Computational notes on a nanobody against a putative nickel-responsive regulator from the Asgard group

Target, putative nickel-responsive regulator (possibly one domain of it): MNENFQRFSVSLPKRLLEEFDQVIKKLGMSRSDAIRKAMRDYIIRNTKLLTPMEGIVVGSITLILDHEQKHGILDELNELQHQHLEIINASLHIHLNETDCMLVLPVRGNAQKIKDLSITLQAMPEIKELKLTLVSAGEKLE
Starting binder, a nanobody, numbered sequentially along its chain: DVQLVESGGGLVQPGGSLRLSCAASESVFRLGPMAWYRQGPGEQRELVAVITSRGHTAYADSVKGRFTISRDNAKNMVYLLMSNLRPEDTAVYYCNRVSGEPWGQGTQVTVSS

Folding the sequences together gives this model.
Amino acid sequence: MNENFQRFSVSLPKRLLEEFDQVIKKLGMSRSDAIRKAMRDYIIRNTKLLTPMEGIVVGSITLILDHEQKHGILDELNELQHQHLEIINASLHIHLNETDCMLVLPVRGNAQKIKDLSITLQAMPEIKELKLTLVSAGEKLE
Amino acid sequence: DVQLVESGGGLVQPGGSLRLSCAASESVFRLGPMAWYRQGPGEQRELVAVITSRGHTAYADSVKGRFTISRDNAKNMVYLLMSNLRPEDTAVYYCNRVSGEPWGQGTQVTVSS
């Protein structure tokens, strides 16, 4: 027996289970693997709204920013990235129009540090939109 | 070469006020956002407030409207004005760069009647 595993059961509509099984069959997943992933995705999605996450995560911070005030925001973003090299491995900068840019920051590292980084970015008035997308990276399930 | 000295903590009654100060080395302070964090007994250190190099601020929900972060770039100082303090605000308070290391010794704030 696996000492770190628990079993439970649920009741659910037959149609929902049939649709779920069809999808996971096409993806080559077992029911158990698919449920674990769905639960983890649900936890991540709701935990960032309710409680701090822990551990190592992988994801991205996507920003839409107005760089018409050319010097303040770009200098501060550059410095912030330099201060967080352990969690920011790259940046993708895309011109959307004459005044707006999209910046994509792939991130990997401590979940709380990444959340703190996103809070700092949201304090900047040039940031029109910020989307933080995180998934767990540190746990392997056999 | 990284130095952070927090001060201004103490014992205060609920509803009271305190002003924390942080002296940071120029290498920590320059061009970067600064923050106050706190760590209660048996808890993880959590972000309380952040201030960018240009003075824009954000706060944890639990302290919004009660705490004010500010900075003096000429003196390499960061401040946290805490008002309407509650027992839940009892913690060791630390300043740093956002997600920075190493940490200073912190300053203890205790709110009790």
């Amino acid at each position: 027996m696996n000492e770190n595993f628990q079993r439970f059961s649920v009741s659910l509509p037959k149609r929902l289970l049939e649709e779920f099984d069809q999808v996971i069959k096409k993806l080559g997943m077992s029911r158990s693997d698919a449920i674990r992933k769905a639960m983890r995705d649900y936890i991540i999605r709701n935990t960032k709204l309710l409680t701090p996450m822990e551990g190592i995560v992988v994801g991205s911070i996507t920003l839409i920013l107005d760089h018409e005030q050319k010097h303040g925001i770009l200098d501060e973003l550059n410095e912030l990235q330099h201060q967080h090299l352990e969690i920011i491995n790259a940046s993708l900068h895309i011109h959307l129009n004459e005044t707006d840019c999209m910046l994509v920051l792939p991130v990997r590292g401590n979940a709380q540090k990444i959340k703190d980084l996103s809070i700092t970015l949201q304090a900047m008035p040039e940031i029109k939109e910020l989307k933080l997308t995180l998934v767990s990276a540190g746990e392997k399930l056999e | 070469d990284v130095q952070l000295v927090e001060s201004g903590g103490g014992l205060v009654q609920p509803g009271g006020s305190l002003r924390l100060s942080c002296a940071a080395s120029e290498s920590v302070f320059r061009l970067g956002p600064m923050a106050w964090y706190r760590q209660g007994p048996g808890e993880q250190r959590e972000l309380v407030a952040v201030i960018t190099s240009r003075g824009h601020t954000a706060y944890a929900d639990s302290v919004k409207g009660r705490f004010t972060i500010s900075r003096d770039n000429a003196k390499n100082m960061v401040y946290l004005l805490m008002s309407n303090l509650r027992p839940e605000d009892t913690a060791v308070y630390y300043c740093n760069r956002v997600s920075g290391e190493p940490w200073g010794q912190g300053t203890q704030v205790t709110v009790s009647s």

Every structure and every effect reported here was computed, not measured: the effects rest on an interface score from a structure prediction model.

The first mutant carried E101D, in the nanobody's third binding loop (CDR3). Glu101 had made only slight contact with the target's Lys113. The interaction made by the E101D variant was predicted to keep the strength of the current lead, which stayed as it was. Asp101 was modelled in the same light contact with Lys113. Both side chains are acidic, so the swap probably changed little that the target could sense.

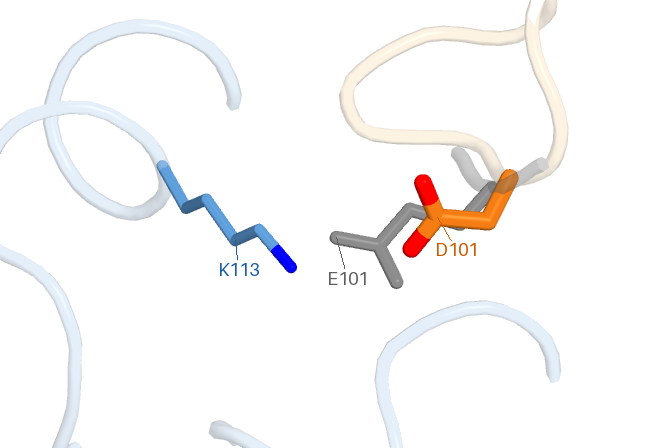
Close-up of E101D, with the old side chain in gray, the new one in orange and the target's Lys113 in blue. These views use one predicted model apiece and draw its polar contacts as dashes; the text counts only contacts that most of the models share.

Next came R54K, in the second binding loop (CDR2). Arg54 of the binder lay against the target's Gly72 and formed salt bridges with two target acids, Glu76 and Glu126. The predicted binding call for R54K against the target was a loss, and the mutation was not kept. The model could not place Lys54 with confidence, so its contacts are unknown. Lysine keeps the positive charge, which suggests that charge alone was not enough and that arginine's larger, flatter head group mattered here.

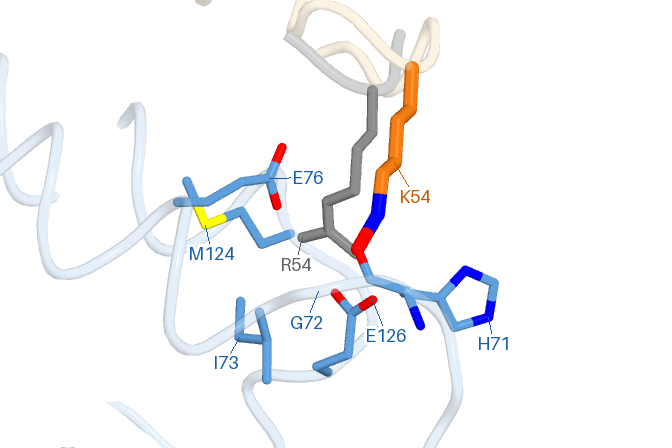
Close-up of R54K, with the target's His71, Gly72, Ile73, Glu76, Met124 and Glu126 drawn.

L31I followed, in the first binding loop (CDR1). Leu31 had rested against the target's Glu79. Our model suggested that L31I does not affect recognition of the target, and the current lead was retained. Ile31 touched Glu79 and Gln83 only lightly. The two side chains are equally greasy and similar in size, so a small effect is unsurprising.

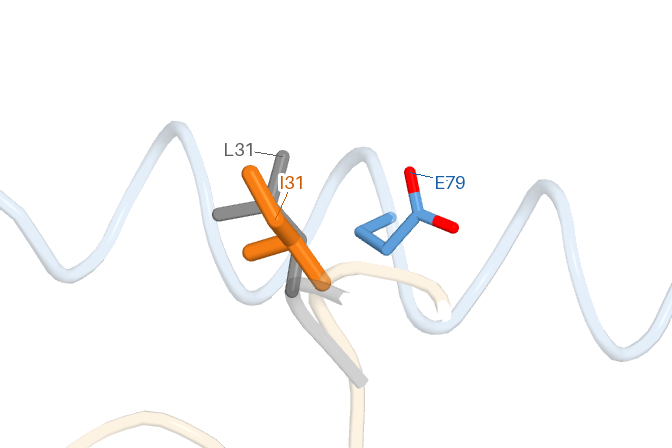
Close-up of L31I, with the target's Glu79 drawn.

The V98E mutant changed CDR3 at a residue that packed against the target's Asp116 and Thr120. In the event of V98E, affinity for the target would probably decrease, according to the prediction, so Val98 stayed. No reliable position emerged for the Glu98 side chain. A likely reason is charge: the mutation brings a second acid to a spot where the valine had been lying next to Asp116.

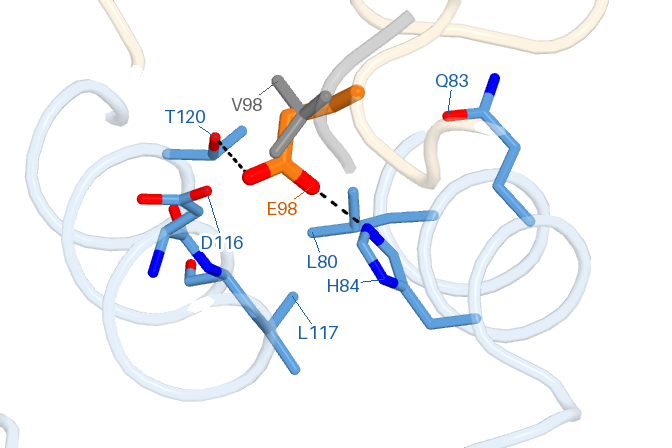
Close-up of V98E, with the target's Leu80, Gln83, His84, Asp116, Leu117 and Thr120 drawn.

T52H was made in CDR2, where Thr52 of the binder hydrogen-bonded to the target's Glu76. Engineered into the current lead, the T52H mutation was predicted to loosen binding to the target, and it was dropped. The placement of His52 was too uncertain to read contacts from. Histidine can also form hydrogen bonds, so its greater bulk in the place of a small threonine may be the problem.

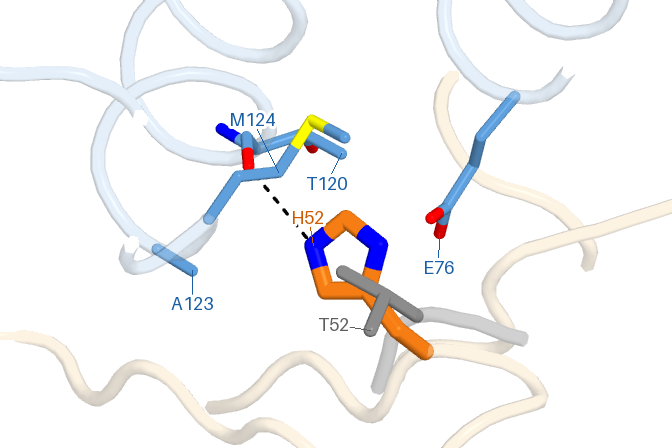
Close-up of T52H, with the target's Glu76, Thr120, Ala123 and Met124 drawn.

The next mutant returned to position 54 with R54L. Arg54 was still the residue lying on Gly72 and paired with the target's Glu76 and Glu126. The interaction made by the R54L variant was predicted to lose a great deal of strength against the current lead, which was left unchanged. Leu54 had no dependable modelled position. Leucine has no charge with which to answer the two glutamates, and the predicted drop was larger than with lysine, which at least keeps the charge.

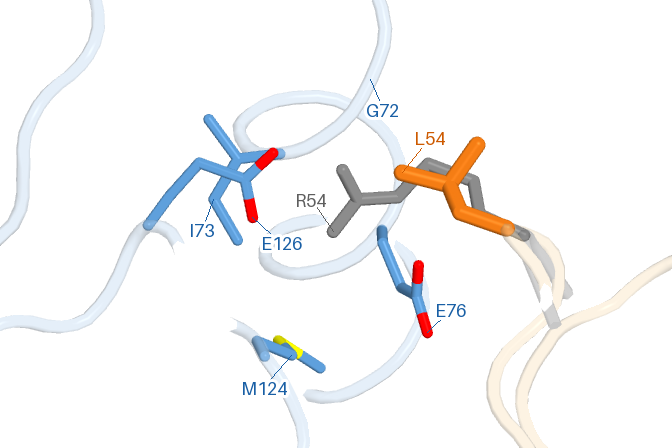
Close-up of R54L, with the target's Gly72, Ile73, Glu76, Met124 and Glu126 drawn.

R97Y tested a CDR3 residue at the margin of the interface, where Arg97 only grazed the target's Gln83. The predicted binding call for R97Y against the target was no change, and the mutation was not carried forward. Tyr97 grazed the same glutamine. With so little contact before or after, the identity of this side chain probably matters little.

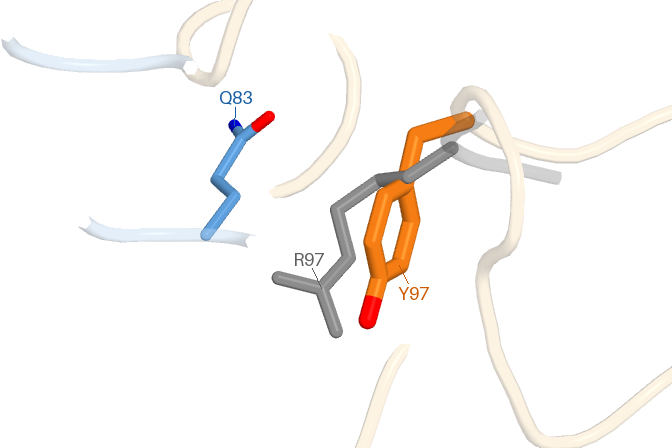
Close-up of R97Y, with the target's Gln83 drawn.

L31F went back to CDR1, where Leu31 still sat against the target's Glu79. Our model suggested that L31F does not affect recognition of the target, and leucine remained in the current lead. Phe31 packed on Glu79 much as leucine had. The added aromatic ring apparently found nothing more to grip.

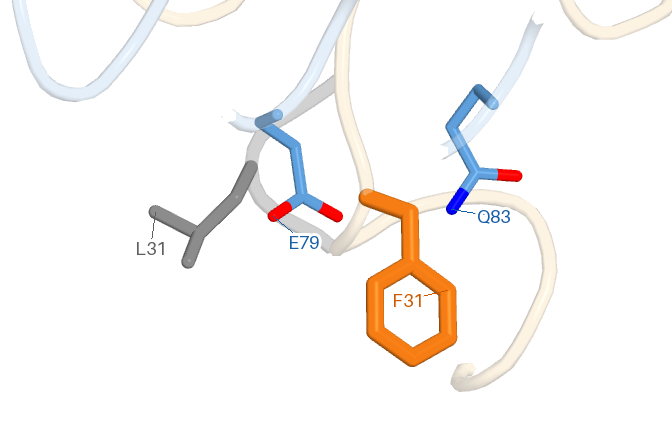
Close-up of L31F, with the target's Glu79 and Gln83 drawn.

L31D placed an acid at the same position, facing the same Glu79 of the target. In the event of L31D, affinity for the target would probably stay put, by the model's estimate, and the current lead did not change. Asp31 made only light contact with Glu79, while the binder's Ala58, in CDR2, now packed on the target's Ala123. An acid near a glutamate might have been expected to cost something. That it did not, after isoleucine and phenylalanine had also made no difference, suggests that this position contributes little.

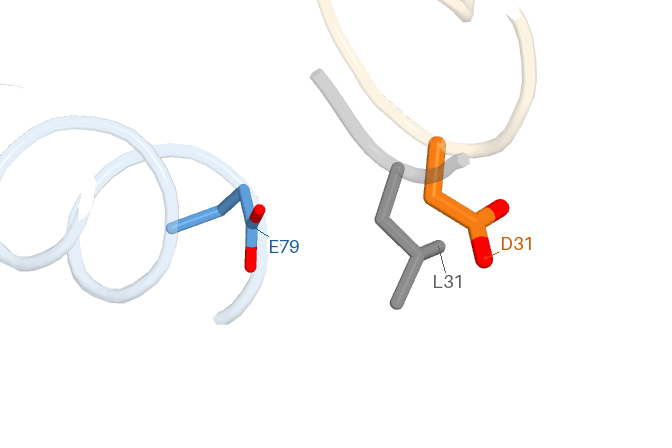
Close-up of L31D, with the target's Glu79 drawn.

H56Y changed a CDR2 residue that packed on the target's Pro125. Engineered into the current lead, the H56Y mutation was predicted to tighten binding to the target, so it was carried forward and Tyr56 became part of the lead. Tyr56 kept the contact with Pro125, added packing on Ala123 and formed a hydrogen bond to the target's Lys70. The binder's Arg54 also packed on Glu76. Tyrosine offers a broad aromatic face and a polar hydroxyl, which plausibly suits a site with both nonpolar residues and a lysine.

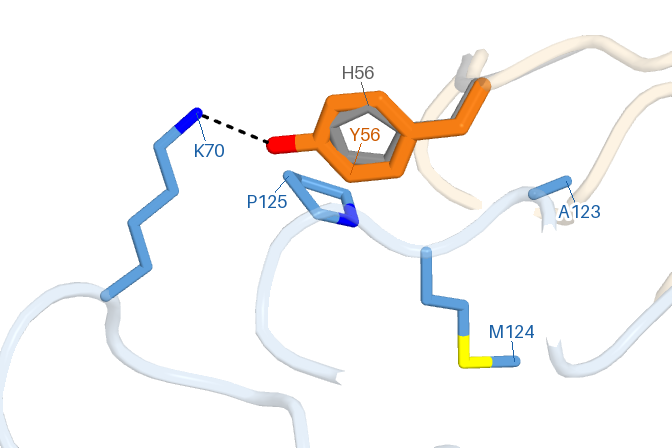
Close-up of H56Y, with the target's Lys70, Ala123, Met124 and Pro125 drawn.

Y56D then replaced that new tyrosine, with its hydrogen bond to Lys70 and its packing on Ala123 and Pro125. The interaction made by the Y56D variant was predicted to lose strength against the current lead, and Tyr56 stayed. Asp56 still packed on Ala123 and Pro125, and on Met124 too, but it had no hydrogen bond to Lys70 and its negative charge lay close to the target's Glu126. The packing of Arg54 on Glu76 was also gone. Repulsion between the two acids is a likely contributor.

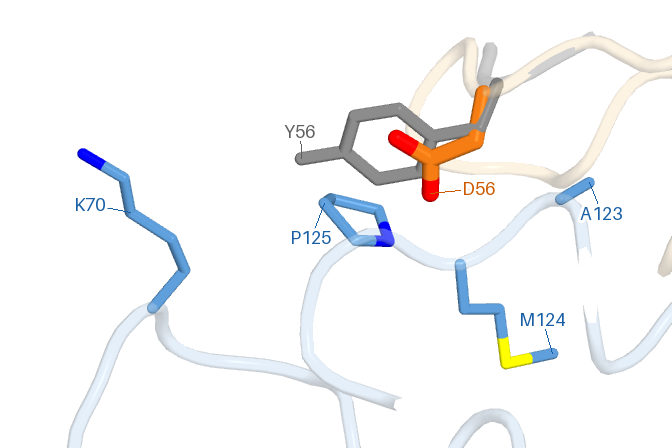
Close-up of Y56D, with the target's Lys70, Ala123, Met124 and Pro125 drawn.

S99E was made in CDR3, where the side chain of Ser99 hydrogen-bonded to the backbone of the target's Lys113 and the residue packed against that lysine. The predicted binding call for S99E against the target was a loss, and serine was kept. Glu99 could not be positioned with confidence. Charge does not explain this result, since an acid beside a lysine should attract it; perhaps the longer side chain could not replace serine's compact contact.

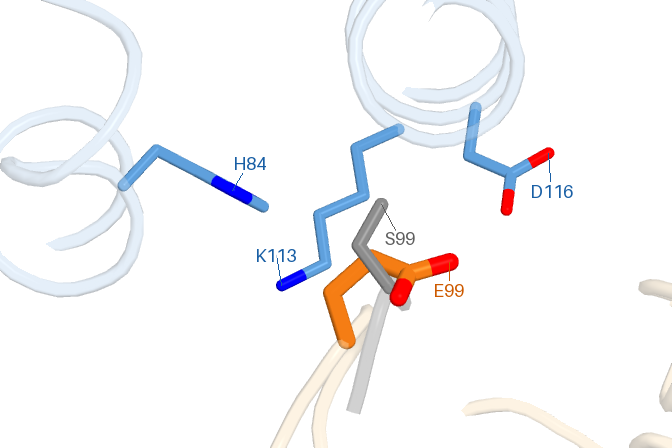
Close-up of S99E, with the target's His84, Lys113 and Asp116 drawn.

V50N altered a CDR2 residue that packed on the target's Thr120. Our model suggested that V50N severely hinders recognition of the target, and Val50 was retained. The model gave no trustworthy placement for Asn50. Asparagine is close to valine in size but strongly polar, so the loss of a nonpolar surface here is the probable cause.

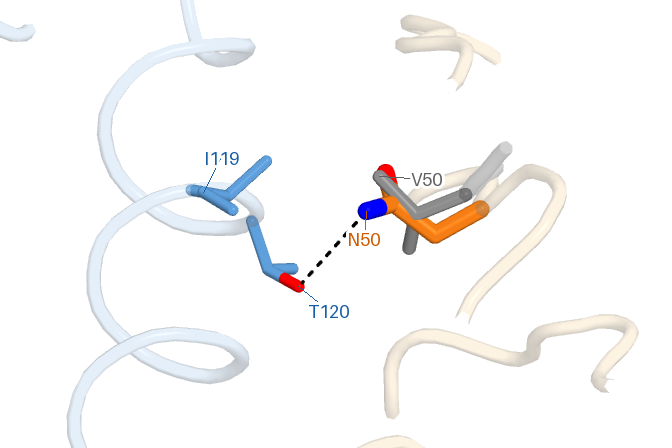
Close-up of V50N, with the target's Ile119 and Thr120 drawn.

G32K gave CDR1 a long, charged side chain where Gly32, having none, had barely met the target's Gln83. In the event of G32K, affinity for the target would probably increase, the model indicated, and the mutation joined H56Y in the current lead. Lys32 packed on Gln83, although the hydrogen bond from Tyr56 to Lys70 was absent from this model. The extra reach of lysine probably supplied contact that glycine could not.

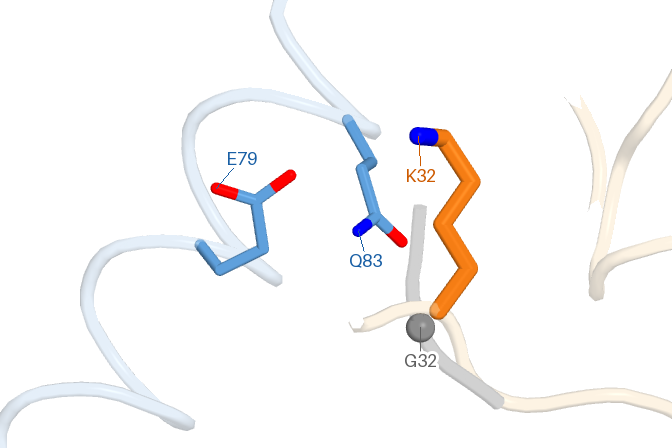
Close-up of G32K, with the target's Glu79 and Gln83 drawn.

P33A changed the neighboring CDR1 residue, whose proline packed on the target's Leu80 and Thr120. Engineered into the current lead, the P33A mutation was predicted to tighten binding to the target, and it was carried forward. Ala33 gave up that packing, but its backbone hydrogen-bonded to Gln83. Elsewhere in the binder, Leu31 packed on Glu79, and the backbones of Arg54 and Val98 hydrogen-bonded to Glu76 and Gln83 respectively. Alanine is smaller and less rigid than proline, which may have let the loop settle more closely.

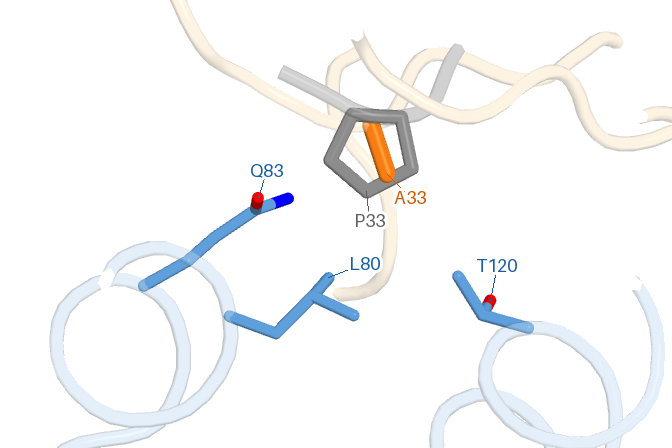
Close-up of P33A, with the target's Leu80, Gln83 and Thr120 drawn.

The overall best was therefore the lead carrying H56Y, G32K and P33A together. It was predicted to bind far better than the starting nanobody, with moderate confidence in the modelled interface. In this final model, Tyr56 again hydrogen-bonded to the target's Lys70.

Final binder: DVQLVESGGGLVQPGGSLRLSCAASESVFRLKAMAWYRQGPGEQRELVAVITSRGYTAYADSVKGRFTISRDNAKNMVYLLMSNLRPEDTAVYYCNRVSGEPWGQGTQVTVSS

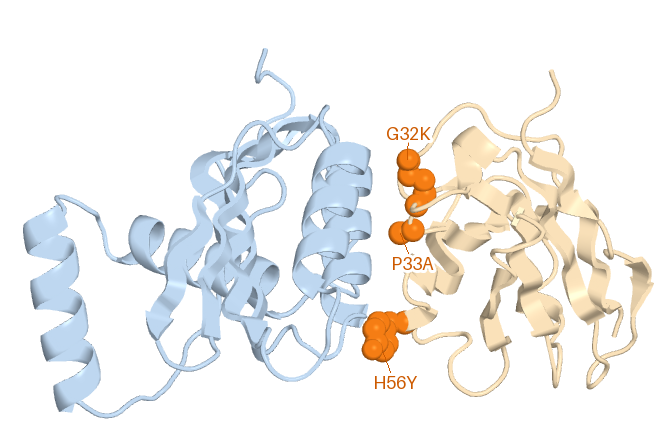
The whole final complex, with the target in pale blue, the binder in pale orange and the side chains that differ from the start as orange spheres.

Taken together, the predictions favor a binder that meets this target's acidic patch with arginine at position 54, facing Glu76 and Glu126; lysine there was predicted to be weaker, and leucine much weaker. They favor a small threonine at 52, beside Glu76, and a nonpolar valine at 50, against Thr120. Valine also suits 98, where an acid near Asp116 was disfavored, and a compact serine suits 99, beside Lys113. At 56 they favor tyrosine, which can pack on Ala123 and Pro125 and reach Lys70, over histidine or an acid near Glu126. In CDR1, a long lysine at 32 to cover Gln83 and a small alanine at 33 were each favored over the original residue, though only one replacement was tried at each. Positions 31, 97 and 101 tolerated every change made, so they seem poor places to look for gains. The main things to avoid are new acids at 56 and 98, polar replacement at 50, and loss of the arginine at 54.